The site on S-adenosylmethionine decarboxylase from Myxococcota posed a problem of mixed chemistry. A run of glutamates lay beside a nonpolar patch of alanine, proline and leucine, so a binder faced both charge and hydrocarbon. The starting design was an 87-residue minibinder that presented its second and third helices to this surface. Nothing was measured in a laboratory: the structures were predicted, and every effect was judged by computation.

Target sequence: MAHGRHIKVLGRGSAALMGNAANVEAMLRSLIDILGMRILDKPHMYEVETEIAKLGVEPFEDEGGVTGVCVLSTSHCSIHTWPLRPFFVMDVYSCRDFDGVEVERHLRAALGAYDLQVTDVSAALEYKFESTPPRPELHA

Starting binder sequence: SDDEKAELFKALVKEVIKLVEEAGLPDAERIEGRLLKYLREIKKAVSIINNSEPGSPEYAIAKNALGYAMKKLAKQLAKALEKVAAQ

Structure prediction before any mutation:
Amino acid sequence: MAHGRHIKVLGRGSAALMGNAANVEAMLRSLIDILGMRILDKPHMYEVETEIAKLGVEPFEDEGGVTGVCVLSTSHCSIHTWPLRPFFVMDVYSCRDFDGVEVERHLRAALGAYDLQVTDVSAALEYKFESTPPRPELHA
Amino acid sequence: SDDEKAELFKALVKEVIKLVEEAGLPDAERIEGRLLKYLREIKKAVSIINNSEPGSPEYAIAKNALGYAMKKLAKQLAKALEKVAAQ
Repeated sequence: MAHGRHIKVLGRGSAALMGNAANVEAMLRSLIDILGMRILDKPHMYEVETEIAKLGVEPFEDEGGVTGVCVLSTSHCSIHTWPLRPFFVMDVYSCRDFDGVEVERHLRAALGAYDLQVTDVSAALEYKFESTPPRPELHA
Repeated sequence: SDDEKAELFKALVKEVIKLVEEAGLPDAERIEGRLLKYLREIKKAVSIINNSEPGSPEYAIAKNALGYAMKKLAKQLAKALEKVAAQ
């Protein structure tokens, strides 16, 4: 039985493409279609502005960027971009298998992505329920 | 040129900050911090561009960052002026 697939993608990309919330939304929607997933609600997209702490206090800085989340049928994906670094992190989980190479190809096309690091975390999706109780240390 | 654009944005930020402070906007510090952050990013990108080989990855990355930062700063300057005008 398929256990699904879950990948994390780290990478860089074009500041202009990653910093454009409409472009990132379009990327998520087309990725969902490519992977054959079913969207349950429109992607929730936020363009987060840079923030700087008050003067006279230790500077605290949030670079801002685009944050997007898609709720899919028993699945999800999310992305956070930092266009000025440039850098992004993406998380793709599906209850069914999918091709991570398709995800990489799509990110290269839609975000100008490069220096991609893909980590497959699907092993964490494996739940083993045993009908046999755990063996106690008492048999010694 | 990129240097001339950076100087123009510097002058615009200076004038808009003056107007924001004169208007007494309750979020003046947030507005000013955001404007100054994008201006700093523009200056950083221009410095990298001026000190890197055209056609290098470093140059291309900085040119893209410059375009993004200028677009963001122009948007934030316009928003700040709208708030000033609404006073």

## Round 1: R34→K

R34→K left predicted affinity diminished versus the running best, then the starting design. The arginine, on helix 2, had rested against target E49 and T50, hydrogen-bonded to the T50 backbone and paired with E51. Lysine made only a salt bridge to target E49, and neighbouring contacts rearranged. Positive charge alone apparently could not replace arginine's broad guanidinium group.

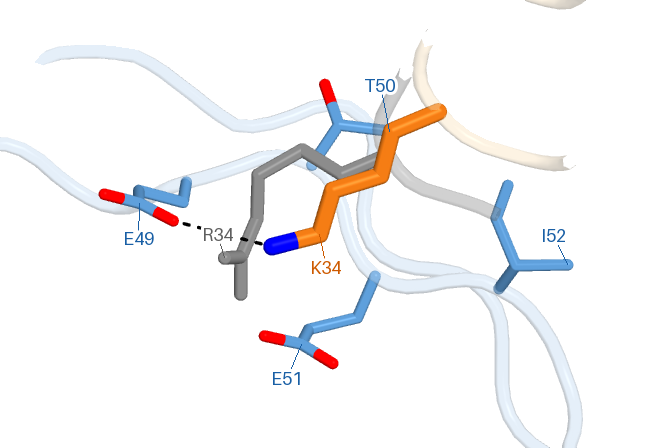
R34→K beside target E49, T50, E51 and I52, with the old side chain gray, the new one orange and target residues blue. Each close-up shows one of several predicted models, with close polar atoms joined by dashes; the discussion ignores those that don't recur across predictions.

## Round 2: G33→V/N64→M

Here G33→V/N64→M lowered predicted binding sharply, and no reliable pose emerged. Binder G33, on helix 2, had made no lasting contact, whereas N64, on helix 3, had hydrogen-bonded to target S14 and the backbone of A15 and A16. Methionine's inability to reproduce those bonds was a plausible cause, though the valine may have contributed.

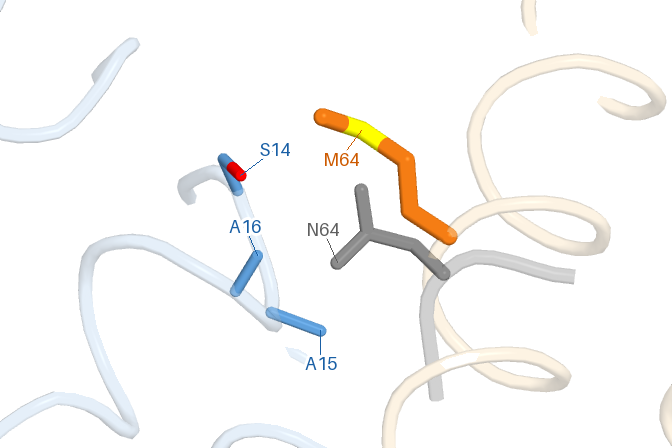
N64→M beside target S14, A15 and A16.

## Round 3: E41→N/A65→S

Once E41→N/A65→S was made, the modelled interaction was undermined, and the binder's placement became uncertain. E41 on helix 2 had leaned on target L84, while A65 on helix 3 had grazed target A15 and L84. Shortening one side chain or adding a hydroxyl to the other may have suited this nonpolar patch poorly.

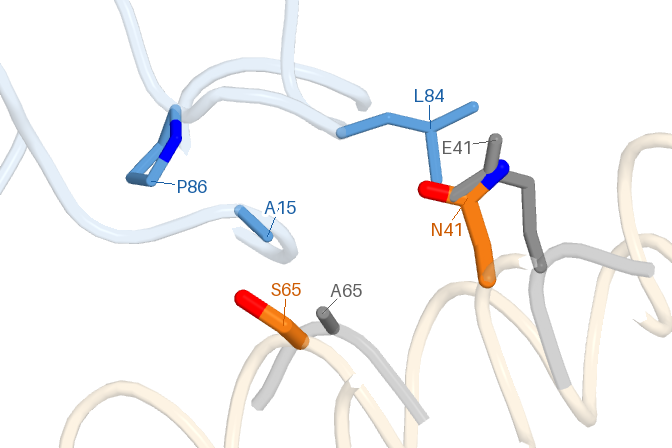
E41→N/A65→S near target A15, L84 and P86.

## Round 4: R34→H

The verdict on R34→H was poorer predicted binding, with no dependable pose. Histidine, shorter than arginine and mostly uncharged, was probably ill equipped to engage the acidic stretch around target E49 and E51.

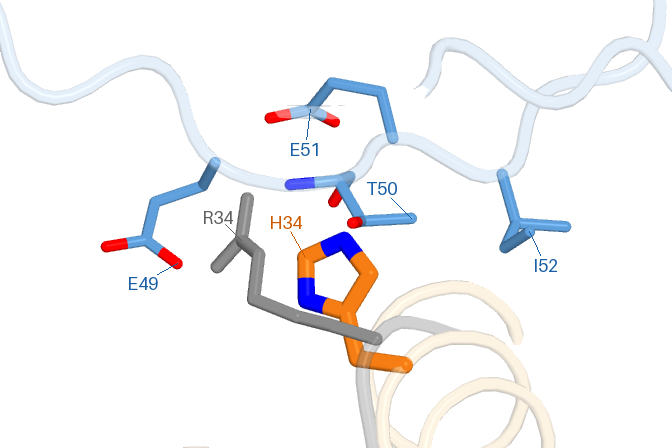
R34→H with target E49, T50, E51 and I52.

## Round 5: Y68→T

With Y68→T in place, the binder was predicted to fall far short of the running best. The tyrosine on helix 3 had lain across target A15, G19, P83 and L84, spanning a helix and a loop. Threonine presumably covered too little of that surface, and the variant could not be placed with confidence.

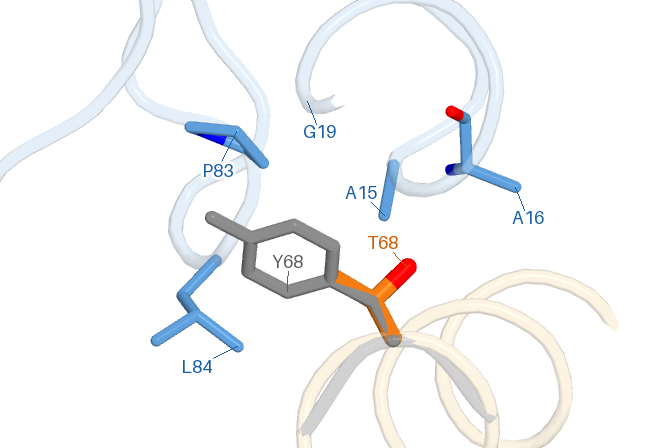
Y68→T laid onto the earlier design's pose, with target A15, A16, G19, P83 and L84.

## Round 6: G33→A

G33→A was classed as neutral for predicted affinity and was not carried forward. The added methyl group met target I52, while binder N64 stopped pressing against target A15. The gain and loss may have cancelled.

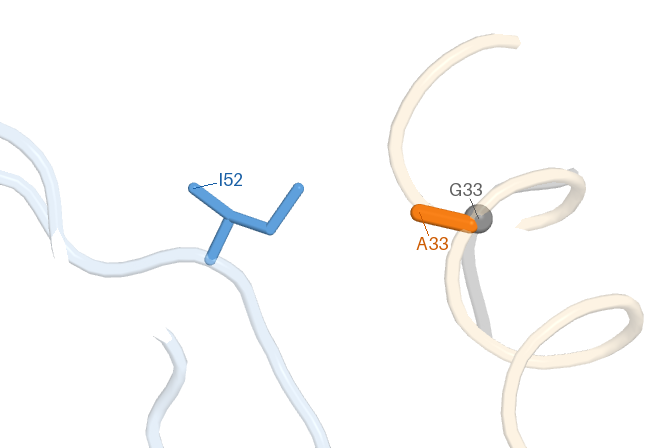
G33→A next to target I52.

## Round 7: R34→I

After R34→I, predicted affinity stood below that of the running best, and the pose was unresolved. Isoleucine's side chain offered neither a charge for target E51 nor a donor for the T50 backbone. Alongside the lysine and histidine results, this suggested a preference for arginine's combination of reach, charge and hydrogen bonding.

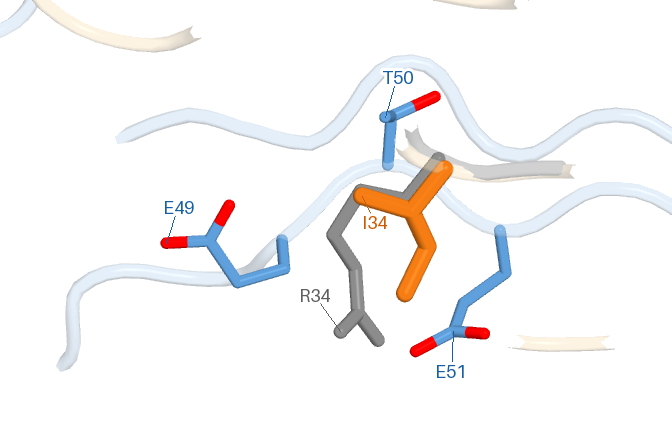
R34→I laid onto the earlier design's pose, near target E49, T50 and E51.

## Round 8: Q76→N

Here Q76→N kept predicted binding steady, and the running best was unchanged. Both amides at this helix 3 position hydrogen-bonded to target E49, so the contact seemed to tolerate a side chain one methylene shorter.

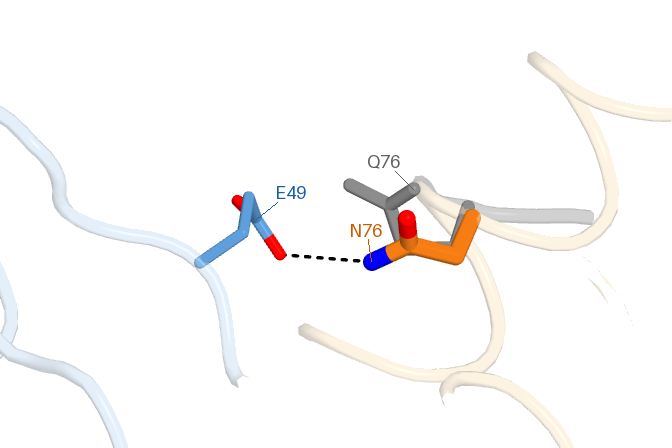
Q76→N beside target E49.

## Round 9: E29→L/K72→I

Once E29→L/K72→I was introduced, the computed interaction weakened and no trustworthy pose remained. E29 on helix 2 had only brushed target K54, but K72 on helix 3 had formed salt bridges with target E47 and E49. Removing that positive charge was the likelier cause, although the edits were not tested separately.

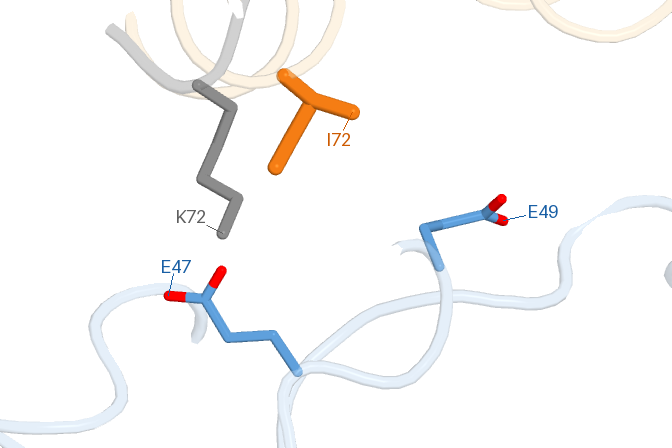
K72→I with target E47 and E49.

## Round 10: Y68→A/K75→N

The result of Y68→A/K75→N was much poorer predicted binding, with the pose left in doubt. Alanine removed the ring that had covered the target's nonpolar patch, and asparagine removed the helix 3 charge that had paired with target E47. Round 5 suggested that losing the ring could have sufficed.

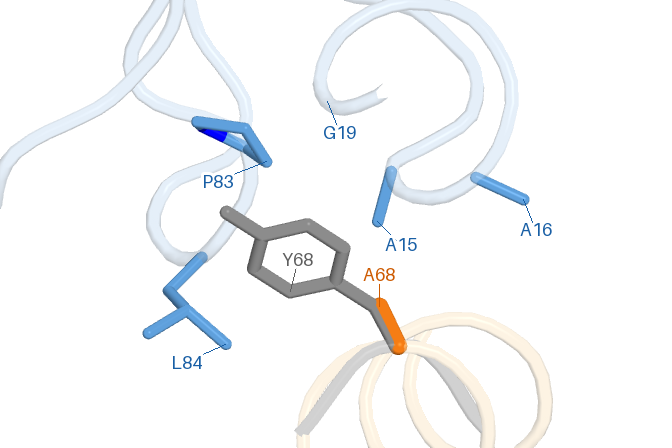
Y68→A laid onto the earlier design's pose, among target A15, A16, G19, P83 and L84.

## Round 11: N64→Q

With N64→Q in place, the binder was predicted to roughly match the running best, and the edit was not kept. Glutamine preserved the hydrogen bond to target S14 but lost those to the A15 and A16 backbone. Binder R34 released target T50 and E51, while binder R30 picked up target G56 and V57, perhaps in compensation.

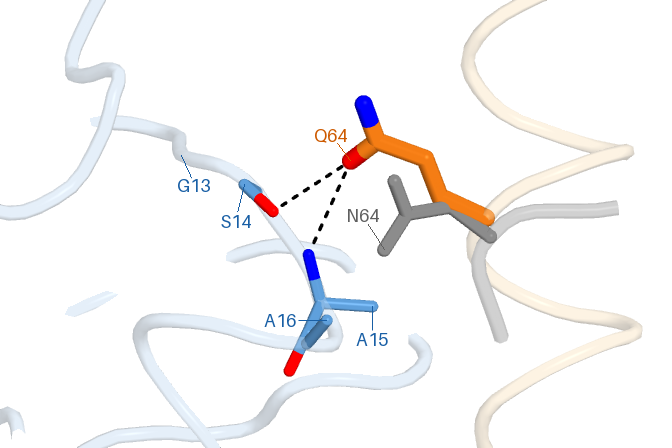
N64→Q near target G13, S14, A15 and A16.

## Round 12: Y38→K/K75→F

Y38→K/K75→F was classed as strongly affinity-reducing in the prediction, and gave no credible pose. Y38 on helix 2 had hydrogen-bonded to target E49 and sat against T50, while binder K75 had paired with target E47. Ring and charge effectively traded places, suggesting that their location mattered, but neither edit could be blamed alone.

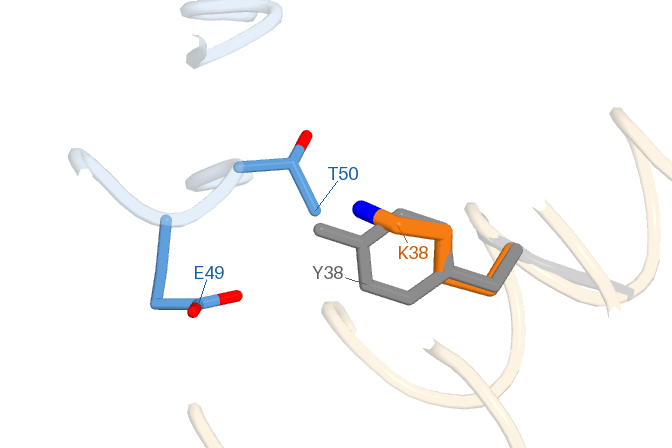
Y38→K laid onto the earlier design's pose, beside target E49 and T50.

## Round 13: A65→I

A65→I left predicted affinity improved, and the variant became the running best. Where alanine had skimmed target A15 and L84, isoleucine also reached P83 and P86, though still lightly. More hydrocarbon probably suited this nonpolar loop. Elsewhere, binder R30 gained target G56 and binder K37 paired with target E49, while binder R34 lost its contacts with target T50 and E51, which therefore seemed not to be indispensable.

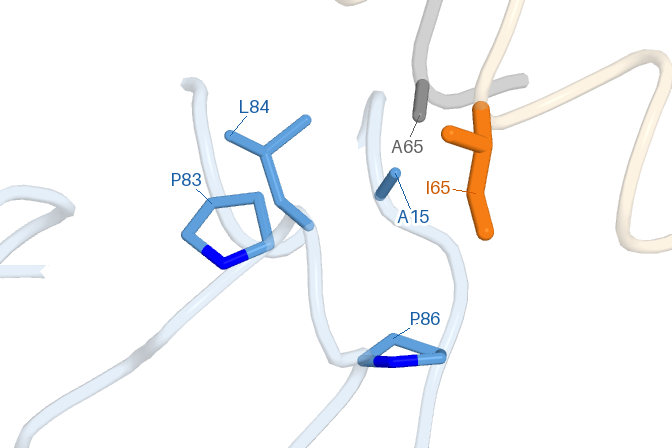
A65→I among target A15, P83, L84 and P86.

## Round 14: K37→F/N64→D

Here K37→F/N64→D raised predicted binding, and both edits joined A65→I in the running best. On helix 2, position 37 exchanged a salt bridge with target E49 for packing against target T50, I52, E63 and L84. Binder D64 retained the hydrogen bonds to target S14 and the A15 and A16 backbone, and added close contact with S14 and A15. Binder E29 also settled against target K54, while R30 and R34 formed salt bridges with target E51 and E49, respectively.

The ring plausibly buried more nonpolar surface, and a carboxylate may have suited the free backbone NH groups at the start of a target helix. The credit could not be divided between them.

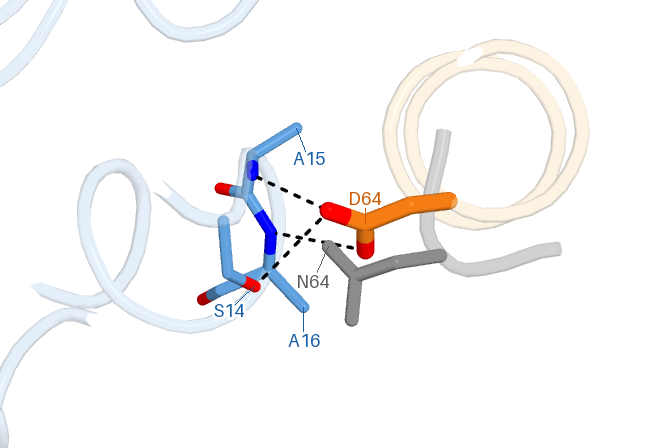
N64→D with target S14, A15 and A16.

## Round 15: E29→I/Y68→E

With E29→I/Y68→E in place, the binder was expected to underperform the running best by a wide margin. Binder position 29 lost touch with target K54. The pose shifted, and binder E68 met target A16, L17 and N20 instead of the tyrosine's partners, while binder R30 and R34 parted from target E51. A charge was probably unwelcome on the nonpolar patch, although the isoleucine's share was unknown.

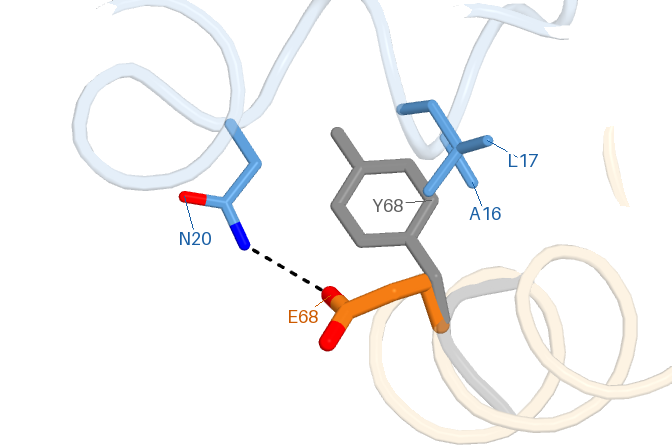
Y68→E with the old binder laid onto the new pose, near target A16, L17 and N20.

## Round 16: D64→F

D64→F was classed as greatly reducing predicted affinity, and no convincing pose was found. The phenyl ring could not replace the aspartate's hydrogen bonds to target S14, A15 and A16, and may also have been too bulky there.

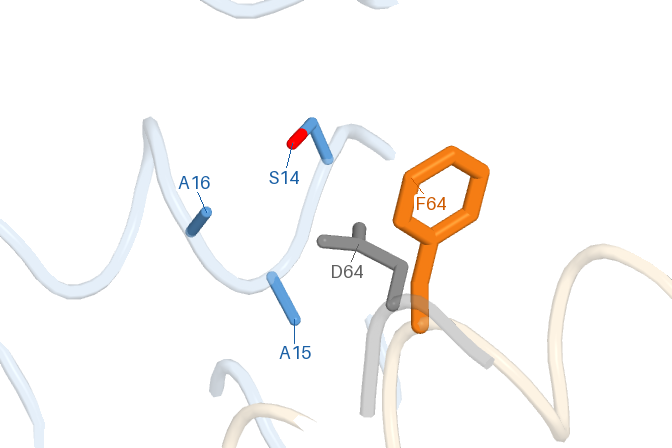
D64→F beside target S14, A15 and A16.

## The overall best and the site's preferences

The best design came from round 14 and carried K37→F/N64→D/A65→I. It was predicted to bind far better than the start, with a confidently modelled interface.

Final binder sequence: SDDEKAELFKALVKEVIKLVEEAGLPDAERIEGRLLFYLREIKKAVSIINNSEPGSPEYAIAKDILGYAMKKLAKQLAKALEKVAAQ

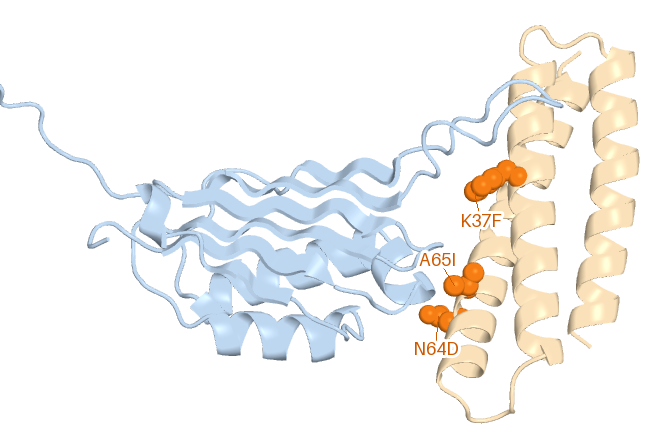
The whole final complex, with the target pale blue, the binder pale orange and the side chains that differ from the start as orange spheres.

At the nonpolar patch, the predictions favored a broad ring at binder position 68, where tyrosine covered target A15, G19, P83 and L84. Every variant lacking it fared far worse. Nearby, isoleucine was preferred to alanine at binder position 65 and joined E41 against target L84, while binder I61, never varied, met target P86 and Y114. Binder position 64 favored a polar hydrogen-bonding side chain: asparagine, glutamine and aspartate all served. D64 and F37, whose ring lay between target I52 and L84, were supported as an improvement only together.

Along the acidic stretch, the predictions favored arginine at binder position 34. Around it, binder R30, K72, K75 and K79 supplied positive charge to target E47, E49 and E51, and binder Y38 bonded to target T50, though none was tested alone. Either amide sufficed at binder position 76. The changes to avoid in the binder were a small or acidic residue at 68, a bulky hydrophobe at 64, and lysine, histidine or isoleucine at 34, along with, less certainly, the removal of Y38, K72 or K75.